Substitutions in a minibinder against a NodB homology domain

The target was the NodB homology domain-containing protein from Niabella soli.

Target sequence: MYHNIAPEKDFNTVSLSDFEAQMKYISEHFNPVAADEYIAEIDGANKKRYITVTFDDAYVCLRELVLPIIKKYKVPLIIFVPTHHVGNYNTWDGGAHKTTIMTWEEIKELDQEPLITFGSHGYDHVSFGHITAAVKEKEFRQSKEDLEHQLGKKTEFFAYPFGQLEHREKRDVGYLKKNGYKAAFTTNWSRNNSSANIYALNRIDILPDTGVAGFIDILTRRFQPKFYKQIAKNIVHRLKLK

Starting binder: MTEKEQRRLEYIIQIILSLISIVIVKYMRMKKVRRGEYDSETDELDGEIKIHKDLVEESLYDLIFN

Predicted complex (target, then binder):
């Protein structure tokens, strides 16, 4: 899971050189696949060494900096779009770190690339943990409709804004199914997915400080303290909500 | 501490943490089942239990044979 790419690392921003080295590494040691292939083969994905690369927020770096690199290494990716904020910036981050989101024209141009898939990141990039049923239904429905109208193809995948357990509810799976989504992604930190969590797929966040060595360590080292930190956080949250 | 000794310690820690996680996740699943709640969250908890069982087995294998 990535957000922004730029020549220098910054808030939610992986450096261009780190991103290229990371894409090179997975092209050489793993099988990078599109999100639909990953999901179709999800129970066999680990044996096949499948990795699916995801970007949240649809920032302009995707066309300008990311596309040349993924074409070079033949890495498919999915981009999750907050459809109300297309052509604007990440207003939810408080304004200190403005990052420009692609326009619909830029998104349509990028959609011509066979390596690129788009999914919904909700309508208004809000937490799904604390909104009304009416707002929640609009967030799932309107974002899917906006993408399908603009791109002329089905939108099948969703990623929760903020994506941790406090930012989603168990009833959301019913809304996802009703609105025709086939899978949903979270930010729950884990390398493991199965058909058991197809509407709550885990992702590894790639941070500005992850680097190339940290990226390789995450993919190859058996023991991951972040996994157990995530489990503890989830247990505490689940016990508070009974 | 050598690199081999550090990795063996990490496998032991992983086994302990995953065994604890299995106990807690099974307890949460049991409470849902007693309330008659069989939903997507129950499936997710079952998936988490399997992940931890696999990690314990793999880490035990490495301790015995490496």
């Amino acid at each position: 899971m990535y957000h922004n790419i730029a020549p220098e690392k910054d808030f939610n921003t992986v450096s261009l050189s780190d991103f290229e080295a990371q894409m090179k590494y997975i092209s050489e040691h793993f099988n990078p696949v599109a999100a639909d292939e990953y999901i179709a083969e999800i129970d066999g994905a680990n044996k096949k060494r499948y990795i699916t690369v995801t970007f949240d927020d649809a920032y302009v770096c995707l066309r300008e900096l990311v596309l040349p690199i993924i074409k070079k290494y033949k890495v498919p990716l999915i981009i999750f779009v907050p459809t109300h904020h297309v052509g604007n910036y990440n207003t939810w981050d408080g304004g200190a770190h403005k990052t420009t989101i692609m326009t619909w024209e830029e998104i349509k141009e990028l959609d011509q690339e066979p390596l690129i898939t788009f999914g919904s990141h909700g309508y208004d990039h809000v937490s799904f943990g604390h909104i009304t049923a009416a707002v929640k239904e609009k967030e799932f429905r309107q974002s899917k409709e906006d993408l399908e109208h603009q791109l002329g193809k089905k939108t099948e995948f969703f990623a929760y804004p903020f994506g941790q357990l406090e930012h989603r509810e168990k009833r959301d799976v019913g809304y996802l199914k009703k609105n025709g989504y086939k899978a949903a992604f979270t930010t729950n930190w884990s390398r493991n997915n199965s058909s058991a969590n197809i509407y709550a797929l885990n992702r590894i966040d790639i941070l500005p400080d992850t680097g190339v060595a940290g990226f390789i360590d995450i993919l190859t080292r058996r023991f991951q303290p972040k996994f157990y930190k995530q489990i503890a956080k989830n247990i505490v949250h689940r016990l508070k909500l009974k | 501490m050598t690199e081999k000794e550090q990795r063996r310690l990490e496998y032991i820690i992983q086994i302990i943490l995953s065994l604890i996680s299995i106990v807690i996740v099974k307890y949460m699943r049991m409470k849902k089942v007693r309330r008659g709640e069989y939903d997507s969250e129950t499936d997710e908890l079952d998936g988490e239990i399997k992940i931890h069982k696999d990690l314990v087995e793999e880490s035990l294998y490495d301790l015995i044979f490496n």

All structures and binding outcomes here were computational predictions, and none was measured.

Tried H52K with D62Q; predicted binding dropped sharply. On the binder's second helix, His52 had rested against target Phe227 and Ile231, and Asp62 had formed a salt bridge with target Arg222. The mutant could not be placed reliably on the target. Charge beside a hydrophobic patch and a lost ion pair were both plausible causes. The starting design remained the incumbent.

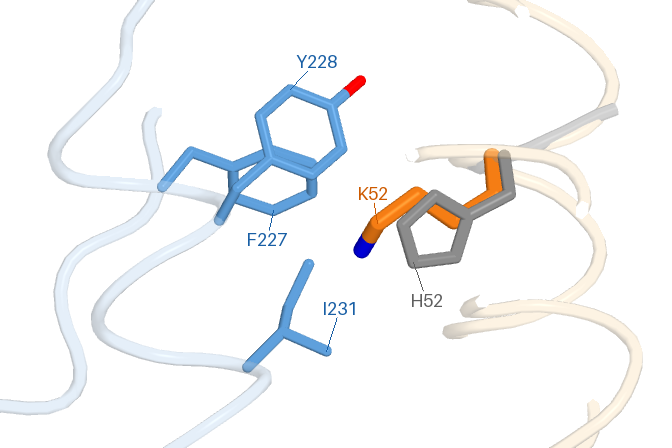
H52K laid onto the earlier pose near target Phe227, Tyr228 and Ile231, with the old side chain gray, the new one orange and target residues blue. Only one of the repeated predictions is pictured each time, with dashes for its possible hydrogen bonds; some don't hold up in repeat predictions, and the text doesn't count them.

The modelled grip of the S18L/E41D mutant loosened. In the binder's first helix, Ser18 had hydrogen-bonded to target Tyr228, whereas leucine could only lean on it. On the second helix, Asp41 settled against target Lys170, which glutamate had only grazed. Losing the serine hydroxyl may have mattered, although binder Gln14 picked up a hydrogen bond to the same tyrosine.

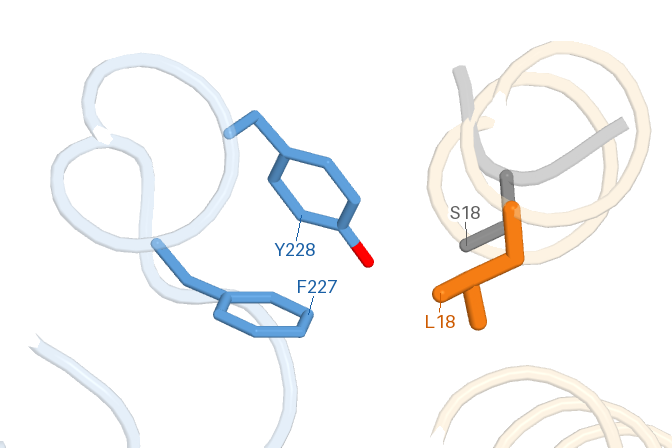
S18L beside target Phe227 and Tyr228.

With E10I and Q14E, predicted affinity fell steeply. Both sat on the first helix, facing a target loop. Ile10 still touched target Phe223 but could not keep glutamate's salt bridge to target Arg221. Glu14 paired with target Arg222 and left target Tyr228. The new ion pair apparently did not cover those losses.

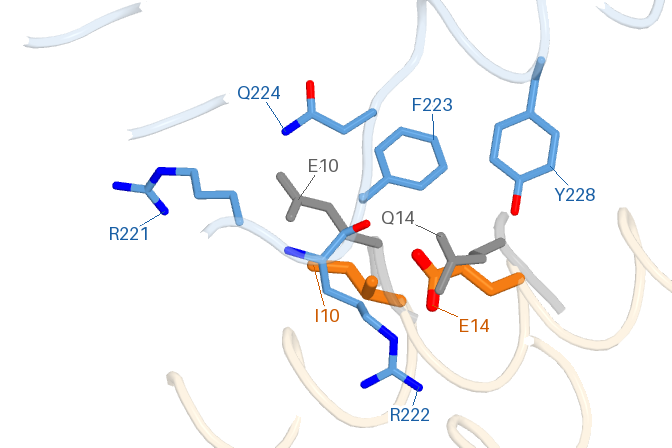
E10I and Q14E with target Arg221, Arg222, Phe223 and Tyr228.

Computed binding by the E58L/D62W mutant trailed far behind the incumbent's. Binder Glu58 and Asp62, late in the second helix, had each paired with target Arg222. Leucine hardly reached that arginine, and tryptophan found no lasting partner, suggesting that hydrophobic bulk could not replace negative charge there.

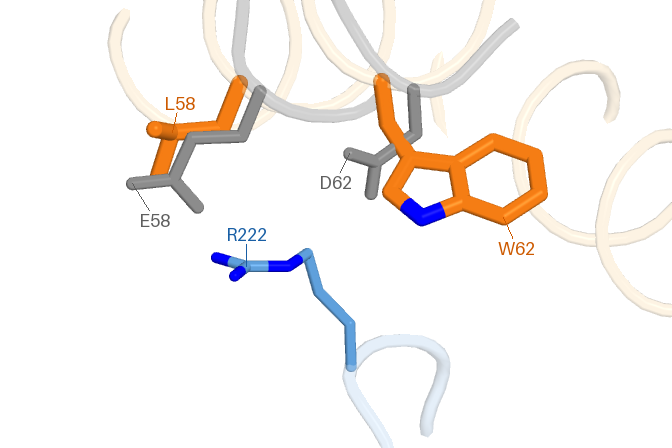
E58L and D62W near target Arg222.

The K26R/M30R mutant was predicted to bind about as well as the incumbent. Neither first-helix position engaged the target consistently before or after substitution, which probably explained the indifference. The arginines were not kept.

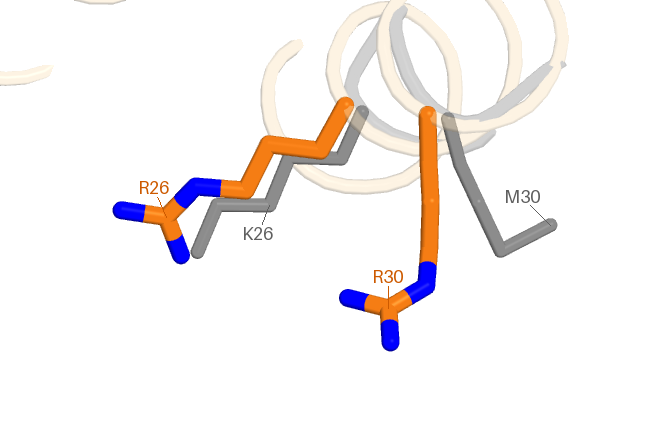
K26R and M30R, with no target residue close enough to draw.

With K32A and E48L introduced, modelled affinity fell a long way. Alanine removed a first-helix positive charge from beside target Lys170, in principle a relief. On the second helix, Leu48 traded glutamate's salt bridge with target Arg238 for packing against target Phe227 and Ile231, while binder His52 and Leu55 lost some of their hold on that patch. Position 48 seemed the likelier cause, but was not tested alone.

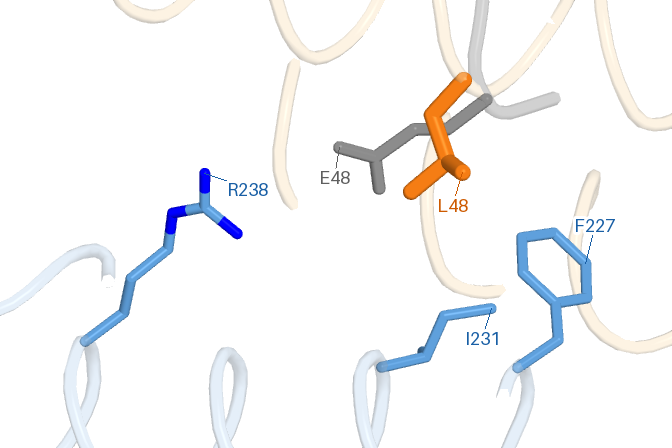
E48L among target Phe227, Ile231 and Arg238.

Tried S18D with S40D; binding held roughly steady, per model. Binder Asp18 preserved the hydrogen bond to target Tyr228, as leucine had not. On the second helix, Asp40 stayed against target Val173 and paired with target Lys177, but binder Glu44 lost its bridge to target Arg168. Gains and losses may have cancelled, and the incumbent stayed.

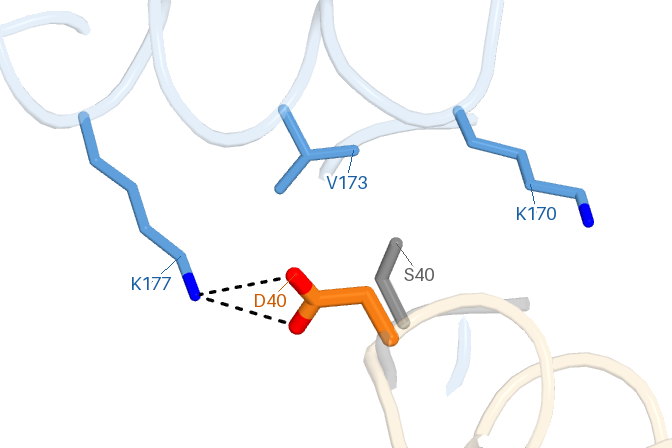
S40D with target Lys170, Val173 and Lys177.

The predicted grip of the S21Q/E48K mutant loosened greatly. No dependable bound structure emerged, so only the old contacts offered clues. Binder Ser21, on the first helix, had skimmed target Tyr228 and Ile231, where glutamine might have been crowded. Binder Lys48 reversed the charge that had attracted target Arg238, and repulsion was a reasonable suspicion.

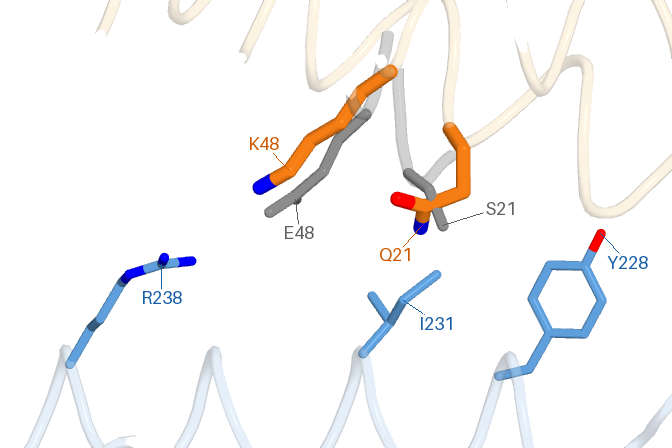
S21Q and E48K near target Tyr228, Ile231 and Arg238.

With V25L and G47Y, computed affinity rose. Gly47, on the binder's second helix, had scarcely met target Ala196. Tyrosine spread across target Asn192, Asn193, Ser194, Ala196 and Asn197 and hydrogen-bonded to the Asn193 backbone, its ring and hydroxyl plausibly suiting this polar loop. On the first helix, Leu25 just brushed target Arg238, where valine had made no stable contact. The credit could not be divided, and both substitutions entered the incumbent.

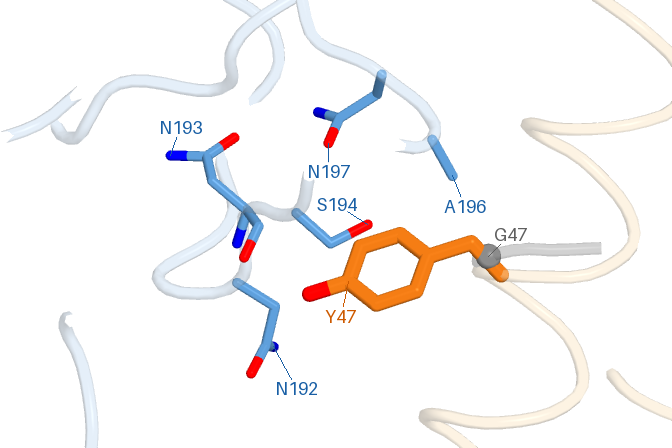
G47Y against target Asn192, Asn193, Ser194, Ala196 and Asn197.

Predicted binding by the Q14E/L45Y mutant trailed that of the new incumbent. Binder Glu14 again gained a salt bridge to target Arg222 and gave up target Tyr228. On the second helix, Tyr45 lay against target Arg238 more fully than leucine had, while binder Glu37 and Asp39 lost their bridges to target Lys170. Leaving the target tyrosine may have hurt both Q14E mutants, though each carried another substitution.

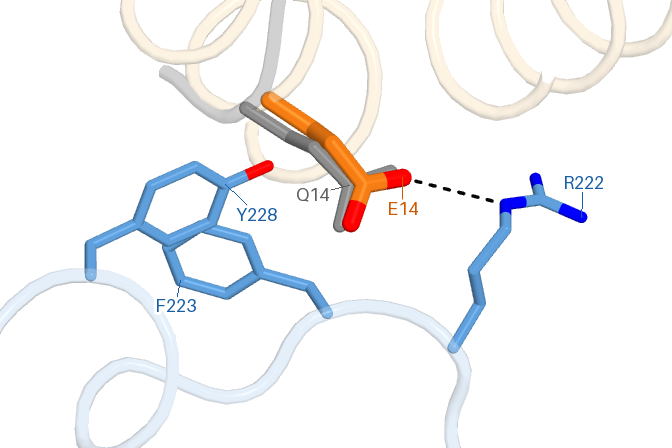
Q14E beside target Arg222, Phe223 and Tyr228.

The H52N mutant was predicted to bind better. Binder His52 had been touching target Phe227 and Tyr228, and the smaller asparagine kept only Phe227. The first helix gained contacts: Gln14 made a backbone hydrogen bond with target Tyr228, Ser18 packed against that ring, and Ser21 met target Ile231. A compact, neutral residue perhaps let the binder settle closer to this target helix. The gain belonged to H52N alone, and it was carried forward.

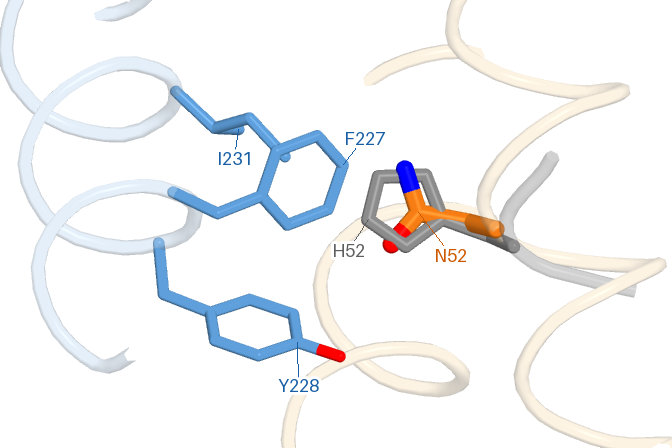
H52N with target Phe227, Tyr228 and Ile231.

With L17M and E37Y introduced, expected affinity fell sharply. On the first helix, Met17 touched target Phe223 and Tyr228 just as leucine had, although binder Gln14 stopped packing against Tyr228. In the binder's loop, Glu37 had been only marginally in reach of target Lys170, and tyrosine held on to nothing. These modest contact changes did not explain so large a drop.

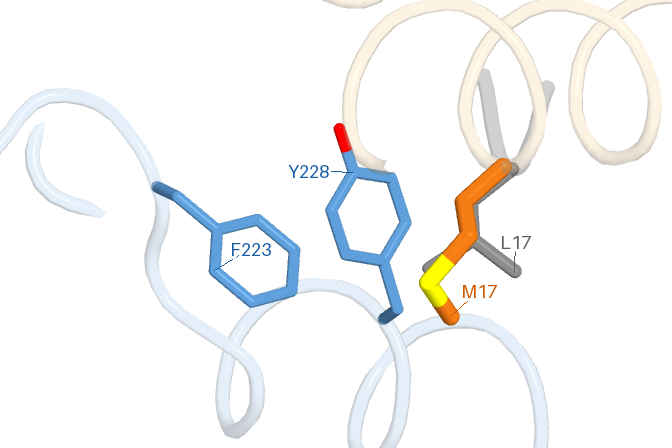
L17M beside target Phe223 and Tyr228.

Tried Q14S with Y47G; binding rose, per model. Binder Ser14 kept the backbone hydrogen bond with target Tyr228 but shed glutamine's packing against target Arg222, Phe223 and Tyr228. Restoring binder Gly47 gave up nearly all of tyrosine's loop contacts. Elsewhere, binder Glu41 and Glu44 engaged target Arg238, and binder Lys50 reached target Ser194, though binder Glu58 lost its salt bridge to target Arg222. Smaller side chains may have allowed a better seating. This mutant became the incumbent, so Tyr47 was dispensable, at least alongside Ser14 and Asn52.

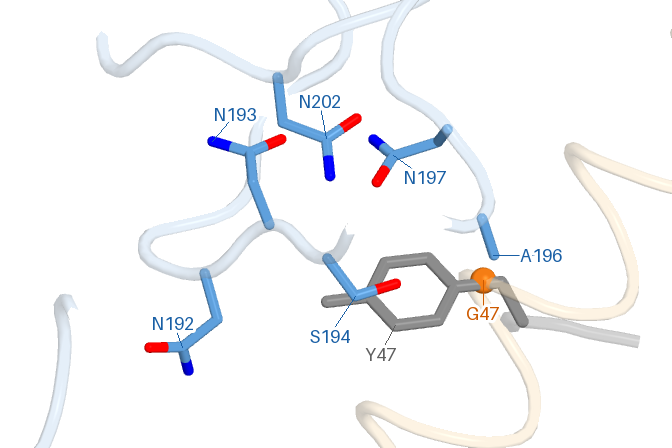
Y47G near target Asn192, Asn193, Ser194, Ala196, Asn197 and Asn202.

The computed grip of the S40D/G47A mutant loosened. Binder Ser40 had by now been hydrogen-bonding to the backbone of target Lys170; aspartate lost that bond and retained only target Val173. Binder Ala47 touched target Ala196 and Asn197, while binder Lys50 left target Ser194. Since S40D had been tolerated in an earlier pairing, the cost could have come from its changed surroundings or from the added methyl at position 47.

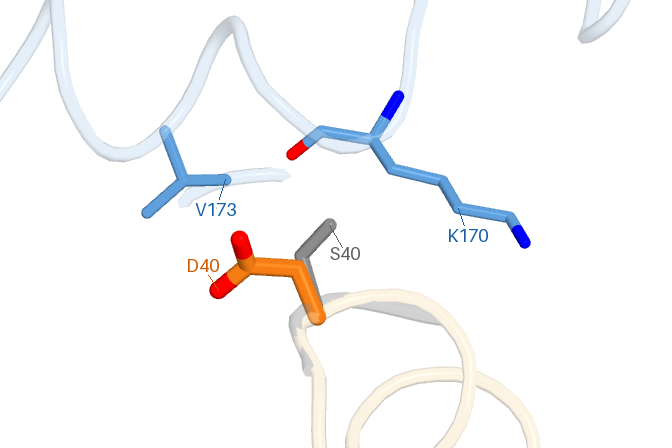
S40D with target Lys170 and Val173.

With I24P and L55H, predicted affinity fell. Binder Pro24 still met target Ile235, but proline lacks the backbone amide hydrogen and probably strained the first helix. On the second helix, His55 exchanged leucine's packing against target Arg222 and Phe227 for a hydrogen bond to target Tyr228, perhaps a poor trade on an aromatic surface. Neither substitution was kept.

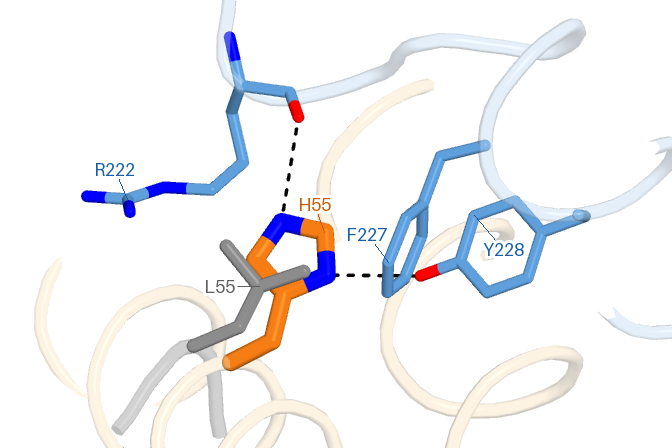
L55H among target Arg222, Phe227 and Tyr228.

The best design overall was the incumbent left by Q14S/Y47G, which differed from the start by Q14S, V25L and H52N. It was predicted to bind far better than the starting binder, and its interface was modelled with confidence.

Final binder: MTEKEQRRLEYIISIILSLISIVILKYMRMKKVRRGEYDSETDELDGEIKINKDLVEESLYDLIFN

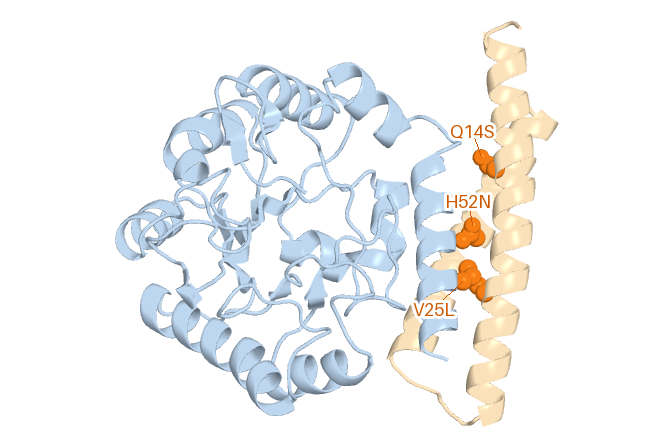
The whole final complex, with the target pale blue, the binder pale orange and the side chains changed by Q14S, V25L and H52N as orange spheres.

The predictions favored a hydrophobic center flanked by acidic side chains. Binder Ile13, Leu17, Ile24, Met28, Ile51 and Leu55 covered the target surface formed by Phe223, Phe227, Tyr228 and Ile235. Around it, binder Glu10 paired with target Arg221, binder Asp62 with target Arg222, and binder Glu41, Glu44 and Glu48 with target Arg238, the first two also reaching target Lys170 and Arg168, respectively. Near the target's aromatic rings, small polar binder residues fared best: asparagine at 52, the only substitution tested alone, serine at 14 and a hydrogen-bonding side chain at 18. Binder position 47 appeared in improved designs as both tyrosine and glycine, so broad contact with the adjacent target loop seemed optional.

On the evidence of paired substitutions, the predictions disfavored removing the binder's acids at 10, 48, or 58 and 62, and placing lysine at 48 or 52. They also argued against glutamate at 14, leucine at 18, proline within the first helix, and replacing the leucines at 17 and 55.